The target is a DinB-like domain-containing protein from an unclassified Chloroflexota bacterium, possibly just one domain of it. The site is mostly helical, with nonpolar patches among charged and polar side chains. The binder is a 119-residue nanobody.

Target: MPNPLVQALIAHFDSVFEGPNGDYPAVLEALSGISVTQALWKPLPKQNSIWQIVEHLIASKEWQIDMLKQGQAASPVWTDHSGDEIEWQAALGQLRDAHHRLKLALAQVSEDELLTIPVAEWNRTLLELILSSGPAHEAHHAGQIDYLKGLQAK

Starting nanobody: EVQLVESGGGVVQPGGSLRLSCAASGSYGRVLAMAWYRQAPGKQRELVALITFIDETSSADSVKGRFTISRVNAKDTVYLQMNSLRPEDTALYYCYMLAKEGGRRPKYWGQGTLVTVSS

Structure prediction before any mutation:
């Protein structure tokens, strides 16, 4: 019989990333129709662009994969990004690929493993860490993306 | 050494069709995207169509509905099906590949294949 907790976790990750969820834009819904020009735009020089947010989400998903597989991971960092339409579309592809691989990693984790504390100093279960860095973090950034898109609609 | 080899170019009448292909060889890590560019005499090189490693496609407005990019095998080979060709499609068509090698994203270009649309 499939693991009900893990199934619910995967479904929640998908509702936040792919949608629909009925409450807020999913990550992919927020990203829909964004051109490379819109992706590179910054409202102020020190504000993150949509592209920077996408690259950060990729790094966050990779962090989660590493935590699920190894119980440790290097902290994701923010990076500047620029490029052309192909590089933008490739980044969107990398984001979807990372999400797919994250779901595969989640499917391999037991309930007992989710309740371990992989980094003693943090005193948080693996489940708490991936919920915080996964769906909660992604919903936050989906809101930022949607807002940045809205600022450029006119 | 990474090589992109285009084929399928030639001379065709207006309204005709051609199918370009591009095969990648060498050591280039993972493919992130492949694309076709074109450059007509006296013009800048322009993106025609792209396909990502998850088979998501996009094409320029000038060729939308007429040109289709595809991948049909897991060989890092891309095709450009070009239908309803017009004289303004005459150009040198270049294959392009964006790869991932660790933290690097190297870009590779083919030598180009000539497409001439004329009576």
């Amino acid at each position: 019989m499939p693991n009900p907790l893990v199934q619910a976790l995967i479904a929640h990750f998908d509702s936040v990333f792919e949608g629909p969820n009925g409450d807020y834009p999913a990550v992919l819904e927020a990203l829909s129709g964004i051109s490379v020009t819109q992706a590179l735009w910054k409202p102020l020089p020190k504000q993150n662009s949509i592209w920077q947010i996408v690259e950060h989400l990729i790094a966050s998903k990779e962090w989660q994969i590493d935590m699920l597989k190894q119980g440790q991971a290097a902290s994701p960092v923010w990076t500047d990004h620029s490029g052309d339409e192909i590089e933008w579309q490739a980044a969107l592809g990398q984001l979807r690929d990372a999400h797919h691989r994250l779901k595969l990693a989640l499917a391999q984790v037991s309930e007992d493993e989710l309740l371990t504390i992989p980094v003693a100093e943090w005193n948080r279960t693996l489940l708490e860490l991936i919920l915080s860095s996964g769906p909660a973090h992604e919903a936050h950034h989906a809101g930022q993306i949607d807002y940045l898109k809205g600022l450029q609609a006119k | 050494e990474v090589q992109l080899v285009e084929s399928g170019g030639g001379v065709v009448q207006p309204g005709g069709s051609l199918r370009l292909s591009c095969a990648a060889s060498g050591s280039y890590g993972r493919v992130l995207a492949m694309a076709w560019y074109r450059q007509a005499p006296g013009k800048q090189r322009e993106l025609v169509a792209l396909i990502t490693f998850i088979d998501e496609t996009s094409s320029a407005d000038s060729v939308k509905g007429r040109f289709t990019i595809s991948r049909v095998n897991a060989k890092d080979t891309v095709y450009l099906q070009m239908n309803s060709l017009r004289p303004e499609d005459t150009a040198l068509y270049y294959c392009y590949m964006l790869a991932k090698e660790g933290g690097r994203r190297p870009k590779y270009w083919g030598q180009g294949t000539l497409v001439t649309v004329s009576s």

All structures and outcomes here were predicted computationally, and none was tested experimentally. Numbering is sequential along each chain rather than by an antibody scheme. Residues belong to the nanobody unless marked as the target's. Each step was compared with the working design, the best so far.

## Step 1: F53→Y + L98→F

F53 in CDR2 lay against target G93, Q94 and D97, and L98 in CDR3 against target I86 and E87. Swapping both was computed to be strongly unfavorable. No reliable complex emerged, perhaps because the added hydroxyl or the larger ring fitted poorly.

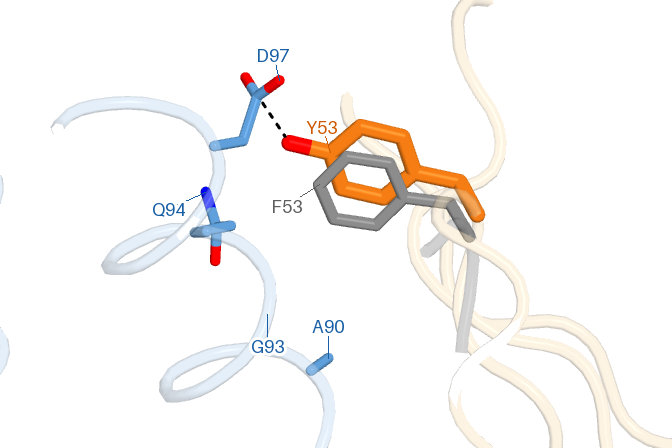
F53→Y near target G93, Q94 and D97, with the old side chain gray, the new one orange and target residues blue. Dashes in these pictures mark polar contacts in a single prediction; the description keeps to bonds found in a majority of the models.

## Step 2: L32→I + R105→F

L32 in CDR1 touched target Q94, while R105 in CDR3 hydrogen-bonded to that glutamine and formed a salt bridge with target E55. The calculation heavily disfavored these swaps and left the binding position uncertain. Phenylalanine cannot replace those polar bonds, but isoleucine's different branching may also have mattered.

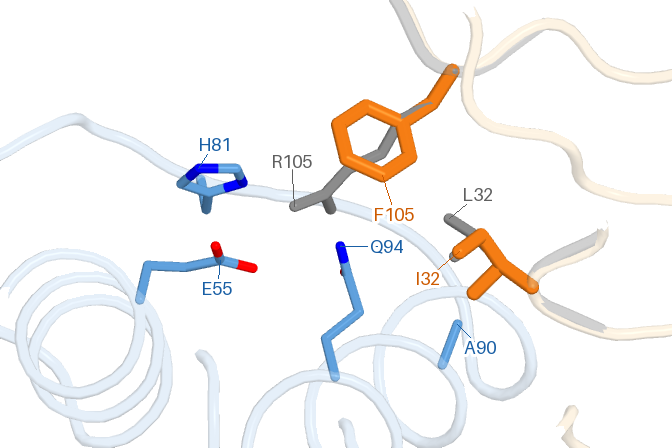
L32→I + R105→F, overlaid on the earlier pose, near target E55, H81 and Q94.

## Step 3: F53→M + I54→G

These CDR2 neighbors together covered target G93, Q94, R96 and D97. The change was predicted to be harmless, without a gain, and was not kept. M53 still touched target Q94 and D97, but G54 made no lasting contact and E56 lost its salt bridge to target R96. Flexible, nonpolar methionine seemed a workable substitute for the ring.

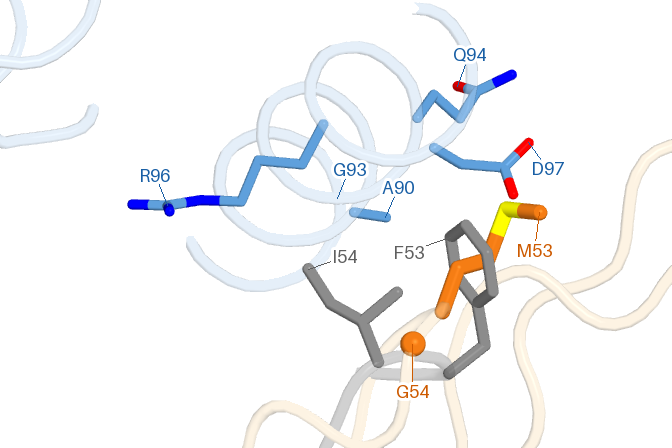
F53→M + I54→G near target G93, Q94, R96 and D97.

## Step 4: F53→L + R105→A

This step replaced the ring over target G93 and the arginine paired with target E55. The calculation was indifferent, so the working design stayed. L53 preserved the ring's contacts, whereas A105 fell short of the target. A new salt bridge from R30 to target D97 may have compensated, although R30 also approached the like-charged target R101.

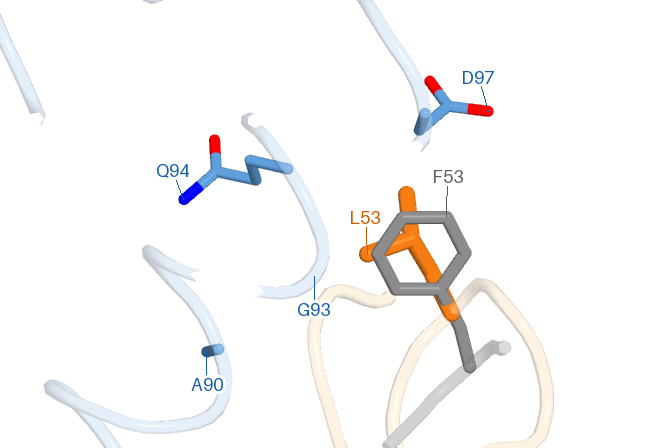
F53→L near target G93, Q94 and D97.

## Step 5: L98→W + R105→N

In CDR3, L98 had rested on target I86 and E87, and R105 had bonded to target E55 and Q94. The pair was predicted to impair binding severely, and no dependable arrangement was found. Since step 4 had tolerated losing the arginine, tryptophan's bulk was the likelier cause.

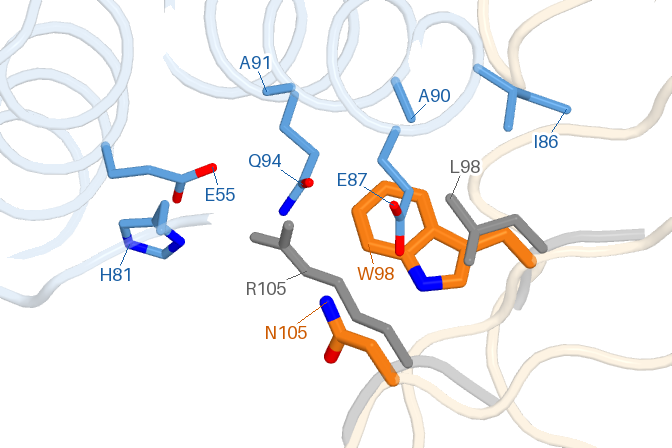
L98→W + R105→N near target E55, I86, E87 and Q94.

## Step 6: T52→N + L98→F

T52 in CDR2 leaned on target Q89, and L98 on target I86 and E87. This combination was computed to be unfavorable. N52 hydrogen-bonded to the backbone of target Q89, and F98 touched target E87 and A90. However, F98 and the framework residues Y37 and L47 no longer reached target I86, and L32 left target Q94. The ring may have disturbed the fit.

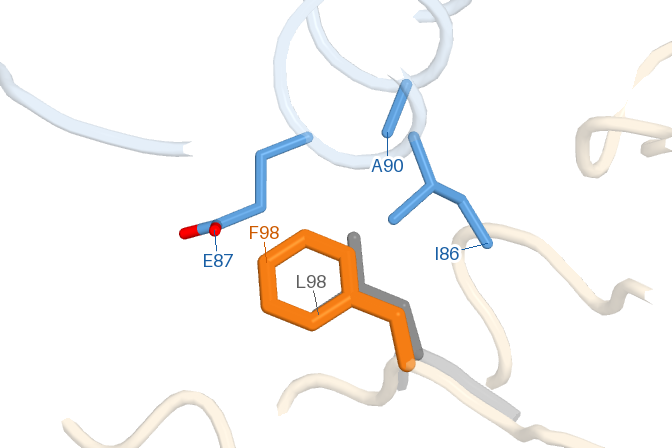
L98→F near target I86, E87 and A90.

## Step 7: L32→T + I54→T

L32 had contacted target Q94, and I54 target G93 and R96. Placing threonine at both was predicted to be very harmful, with no trustworthy binding mode. Even glycine had been tolerated at 54, so suspicion fell more on shortening L32 and making it polar.

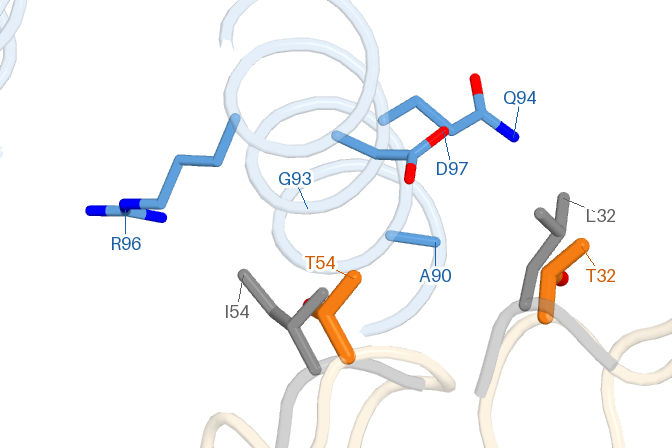
L32→T + I54→T near target G93, Q94 and R96.

## Step 8: L32→F + F53→I

Both original residues met target Q94, with F53 also covering target G93 and D97. The swaps were strongly disfavored by the calculation, which could not place the nanobody reliably. Shape may matter here, since phenylalanine adds bulk and isoleucine branches close to the backbone.

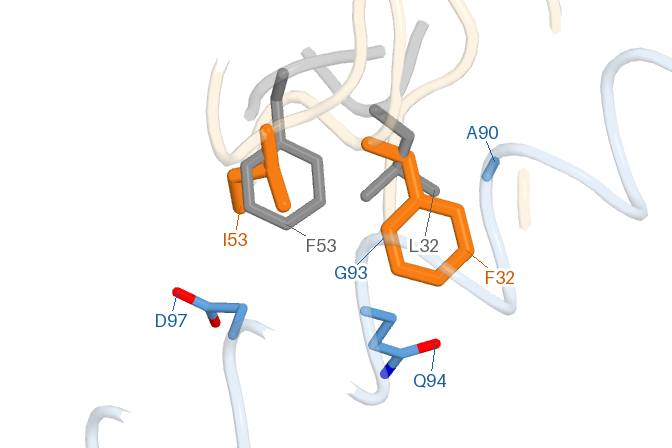
L32→F + F53→I near target G93, Q94 and D97.

## Step 9: L50→N + R105→H

L50 in CDR2 spanned target I86 and Q89, and R105 reached target E55 and Q94. Together, the replacements were predicted to impair binding. N50 retained only target I86, and H105 had no stable partner. A polar amide probably suited the greasy isoleucine less well than leucine had.

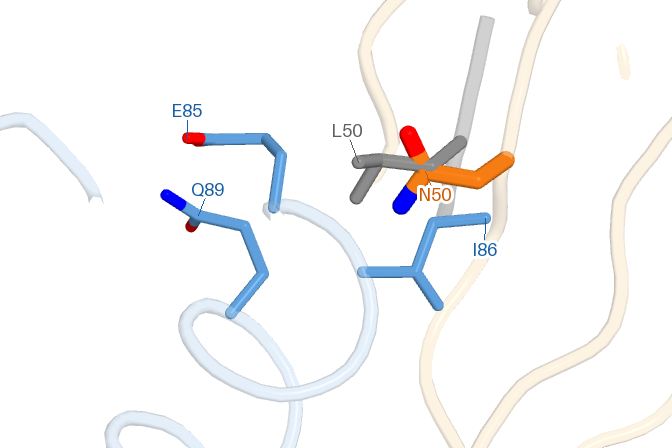
L50→N near target E85, I86 and Q89.

## Step 10: F53→M + D55→G

F53 sat on target G93, Q94 and D97, while D55, also in CDR2, had no regular contact. The result was computed to be neutral and was not adopted. M53 kept the ring's partners, I54 gained target D97, and G55 stayed clear. The aspartate apparently contributed little.

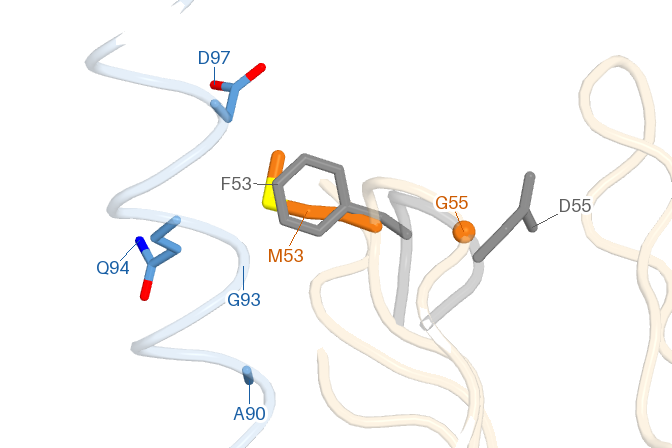
F53→M + D55→G near target G93, Q94 and D97.

## Step 11: T52→Y + L98→V

T52 had adjoined target Q89, and L98 target I86 and E87. The calculation sharply disfavored this variant and gave no convincing complex. Tyrosine might have crowded the helix, or valine might have been too short.

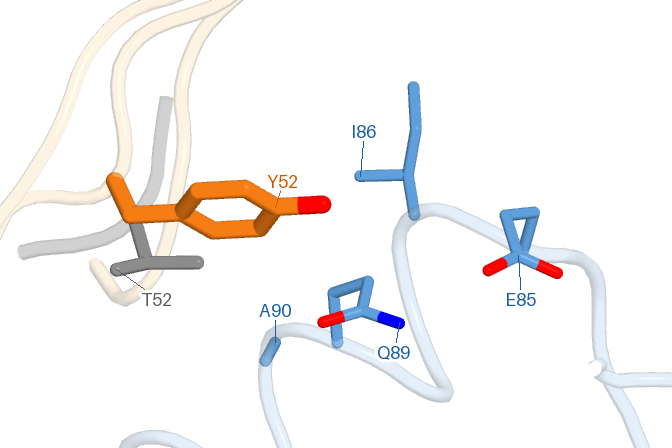
T52→Y near target I86, Q89 and A90.

## Step 12: L32→P + A33→S

Within CDR1, L32 touched target Q94 and A33 grazed target I86 and A90. These swaps were computed to be highly unfavorable, leaving the docking unresolved. Proline could have distorted the loop, while serine brought a hydroxyl toward a nonpolar patch.

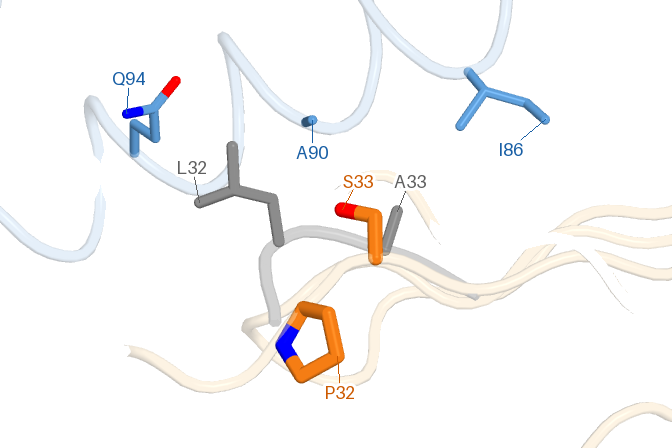
L32→P + A33→S, overlaid on the earlier pose, near target I86, A90 and Q94.

## Step 13: A35→T + Y96→D

A35 in CDR1 and Y96 in CDR3 both pressed against target I86. The predicted effect was very harmful, and no credible interface formed. Burying aspartate's charge beside isoleucine was a plausible cause, though threonine could have added crowding.

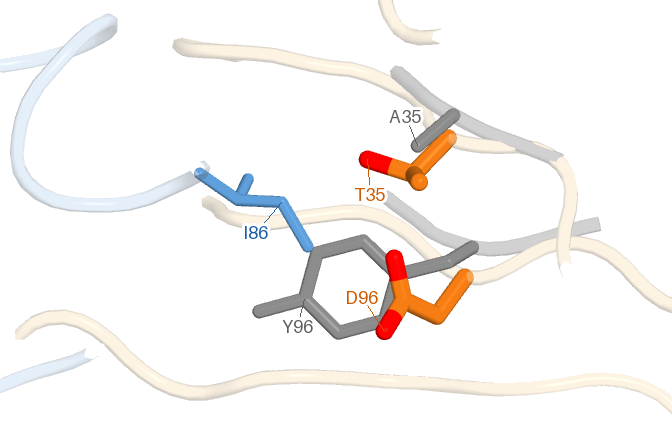
A35→T + Y96→D near target I86.

## Step 14: F53→S + D55→G

Again, F53 covered target G93, Q94 and D97, and D55 had no consistent partner. The pair was predicted to impair binding greatly, with no well-defined complex. Only position 53 differed from step 10, isolating serine against methionine. Glycine leaves a helix surface exposed, and small, polar serine probably could not cover it at target G93.

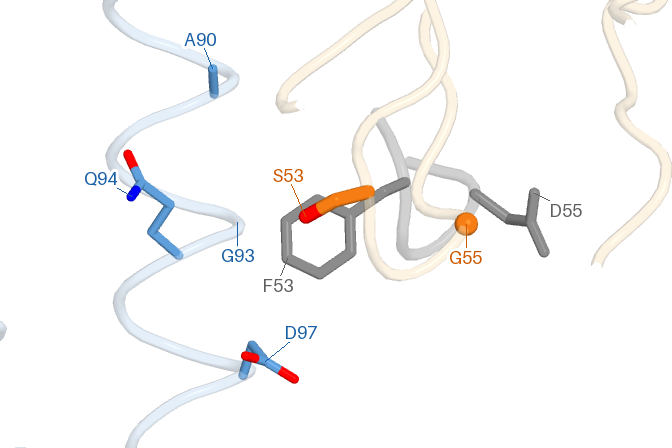
F53→S + D55→G near target G93, Q94 and D97.

## Step 15: T52→N + F53→M

The old residues lay along the helix, T52 at target Q89 and F53 at target G93, Q94 and D97. The calculation favored this pair, which became the working design. N52 hydrogen-bonded to the backbone of target Q89, and M53 maintained the ring's contacts. A33 settled against target I86 as Y37 and L47 withdrew.

Methionine had brought no gain in earlier combinations, so the new hydrogen bond may explain the benefit, though neither swap was tested alone. The result also cast more suspicion on F98 in step 6.

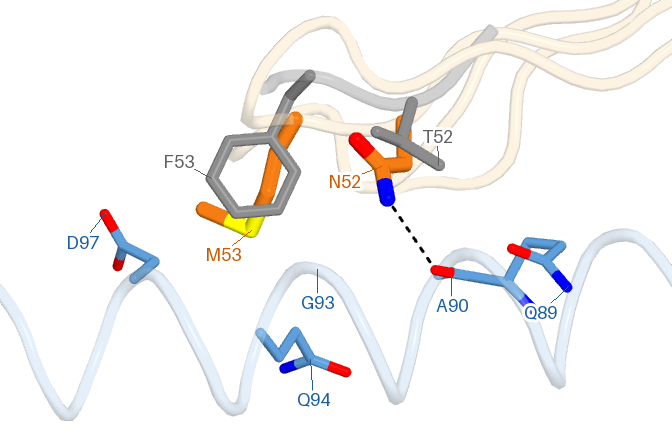
T52→N + F53→M near target Q89, G93, Q94 and D97.

## Step 16: I54→V + S58→K

In CDR2, I54 rested on target G93 and R96, while S58 only brushed target E85. These swaps were predicted to improve binding and were carried forward. V54 kept its partners and added target D97. K58 lay along target E85 and Q89, forming a salt bridge with the glutamate. Lysine's reach and charge probably suited this acidic spot, although valine may have shared the credit.

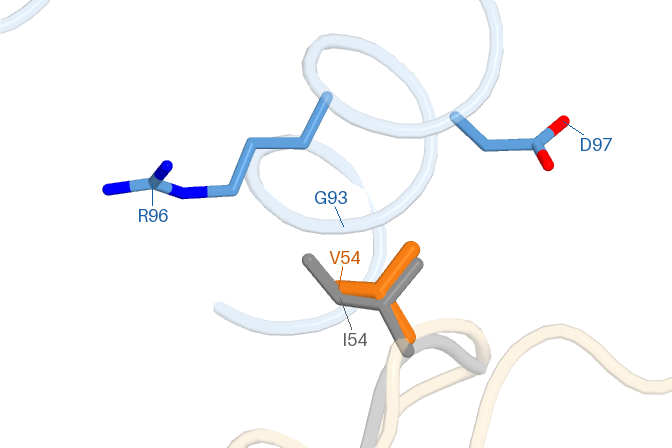
I54→V near target G93, R96 and D97.

## Step 17: Y96→M + R105→H

Y96 contacted target I86, and R105, still paired with target E55, now hydrogen-bonded to target H81. Replacing them was predicted to be harmless but no better, so neither swap was kept. M96 still met target I86, while H105 merely skimmed target Q94. Nonpolar cover seemed sufficient at 96, and the arginine again appeared dispensable.

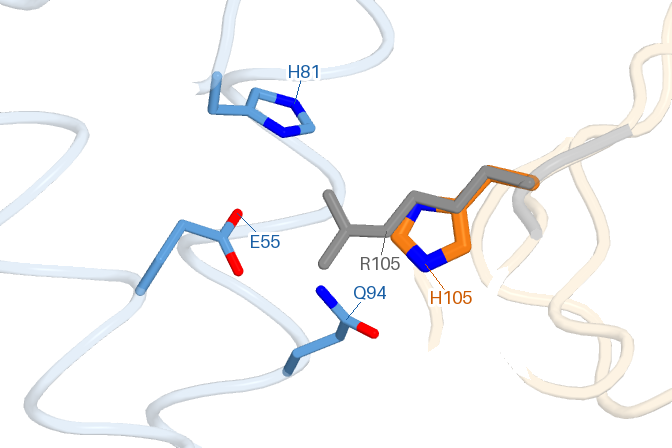
R105→H near target E55, H81 and Q94.

## Step 18: A35→I + L50→I

A35 now only just reached target I86, and L50 lay across target I86 and Q89. The two isoleucines were computed to be strongly unfavorable. Both touched target I86, and I50 also met target E85 and Q89. Yet V54 lost target G93, L98 lost target E87, and R105 lost its salt bridge. Extra bulk may have shifted the nanobody at the expense of contacts elsewhere.

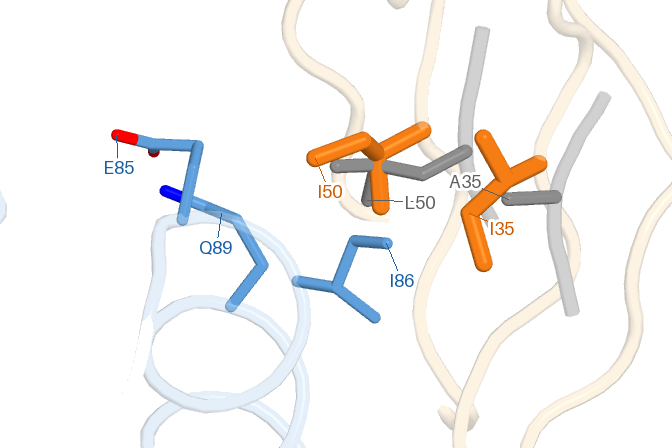
A35→I + L50→I near target E85, I86 and Q89.

## What the target wants

The best design came from step 16 and carried T52→N + F53→M + I54→V + S58→K. It was computed to be far more favorable than the start, with a confidently modelled interface.

Final nanobody: EVQLVESGGGVVQPGGSLRLSCAASGSYGRVLAMAWYRQAPGKQRELVALINMVDETKSADSVKGRFTISRVNAKDTVYLQMNSLRPEDTALYYCYMLAKEGGRRPKYWGQGTLVTVSS

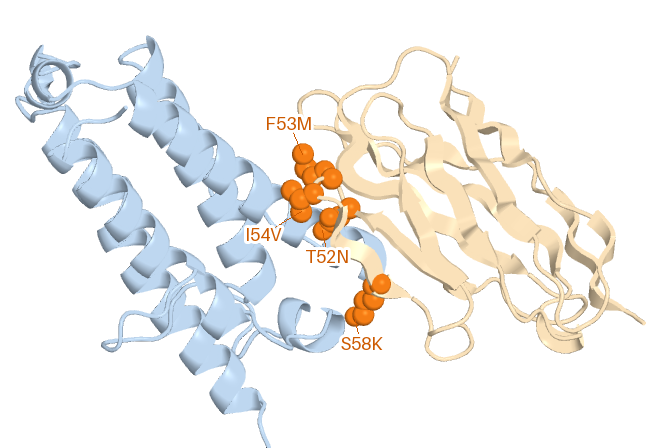
The final complex, with the target pale blue, the nanobody pale orange and changed side chains as orange spheres.

The predictions favor a CDR2 that follows the target helix: asparagine at 52 bonding to the backbone of target Q89, methionine at 53 and valine at 54 covering the surface around target G93, and lysine at 58 pairing with target E85. Target I86 appears to want nonpolar company from A33, L50 and tyrosine or methionine at 96. E56 and K107 supply opposite charges to target R96 and E87, though neither was varied, while R105 seems replaceable.

The predictions also favor keeping L32 against target Q94, L98 against target E87 and a small residue at 35, since every variant altering them fared worse, always alongside another swap. They argue against serine at 53, and against added polarity or bulk around target I86.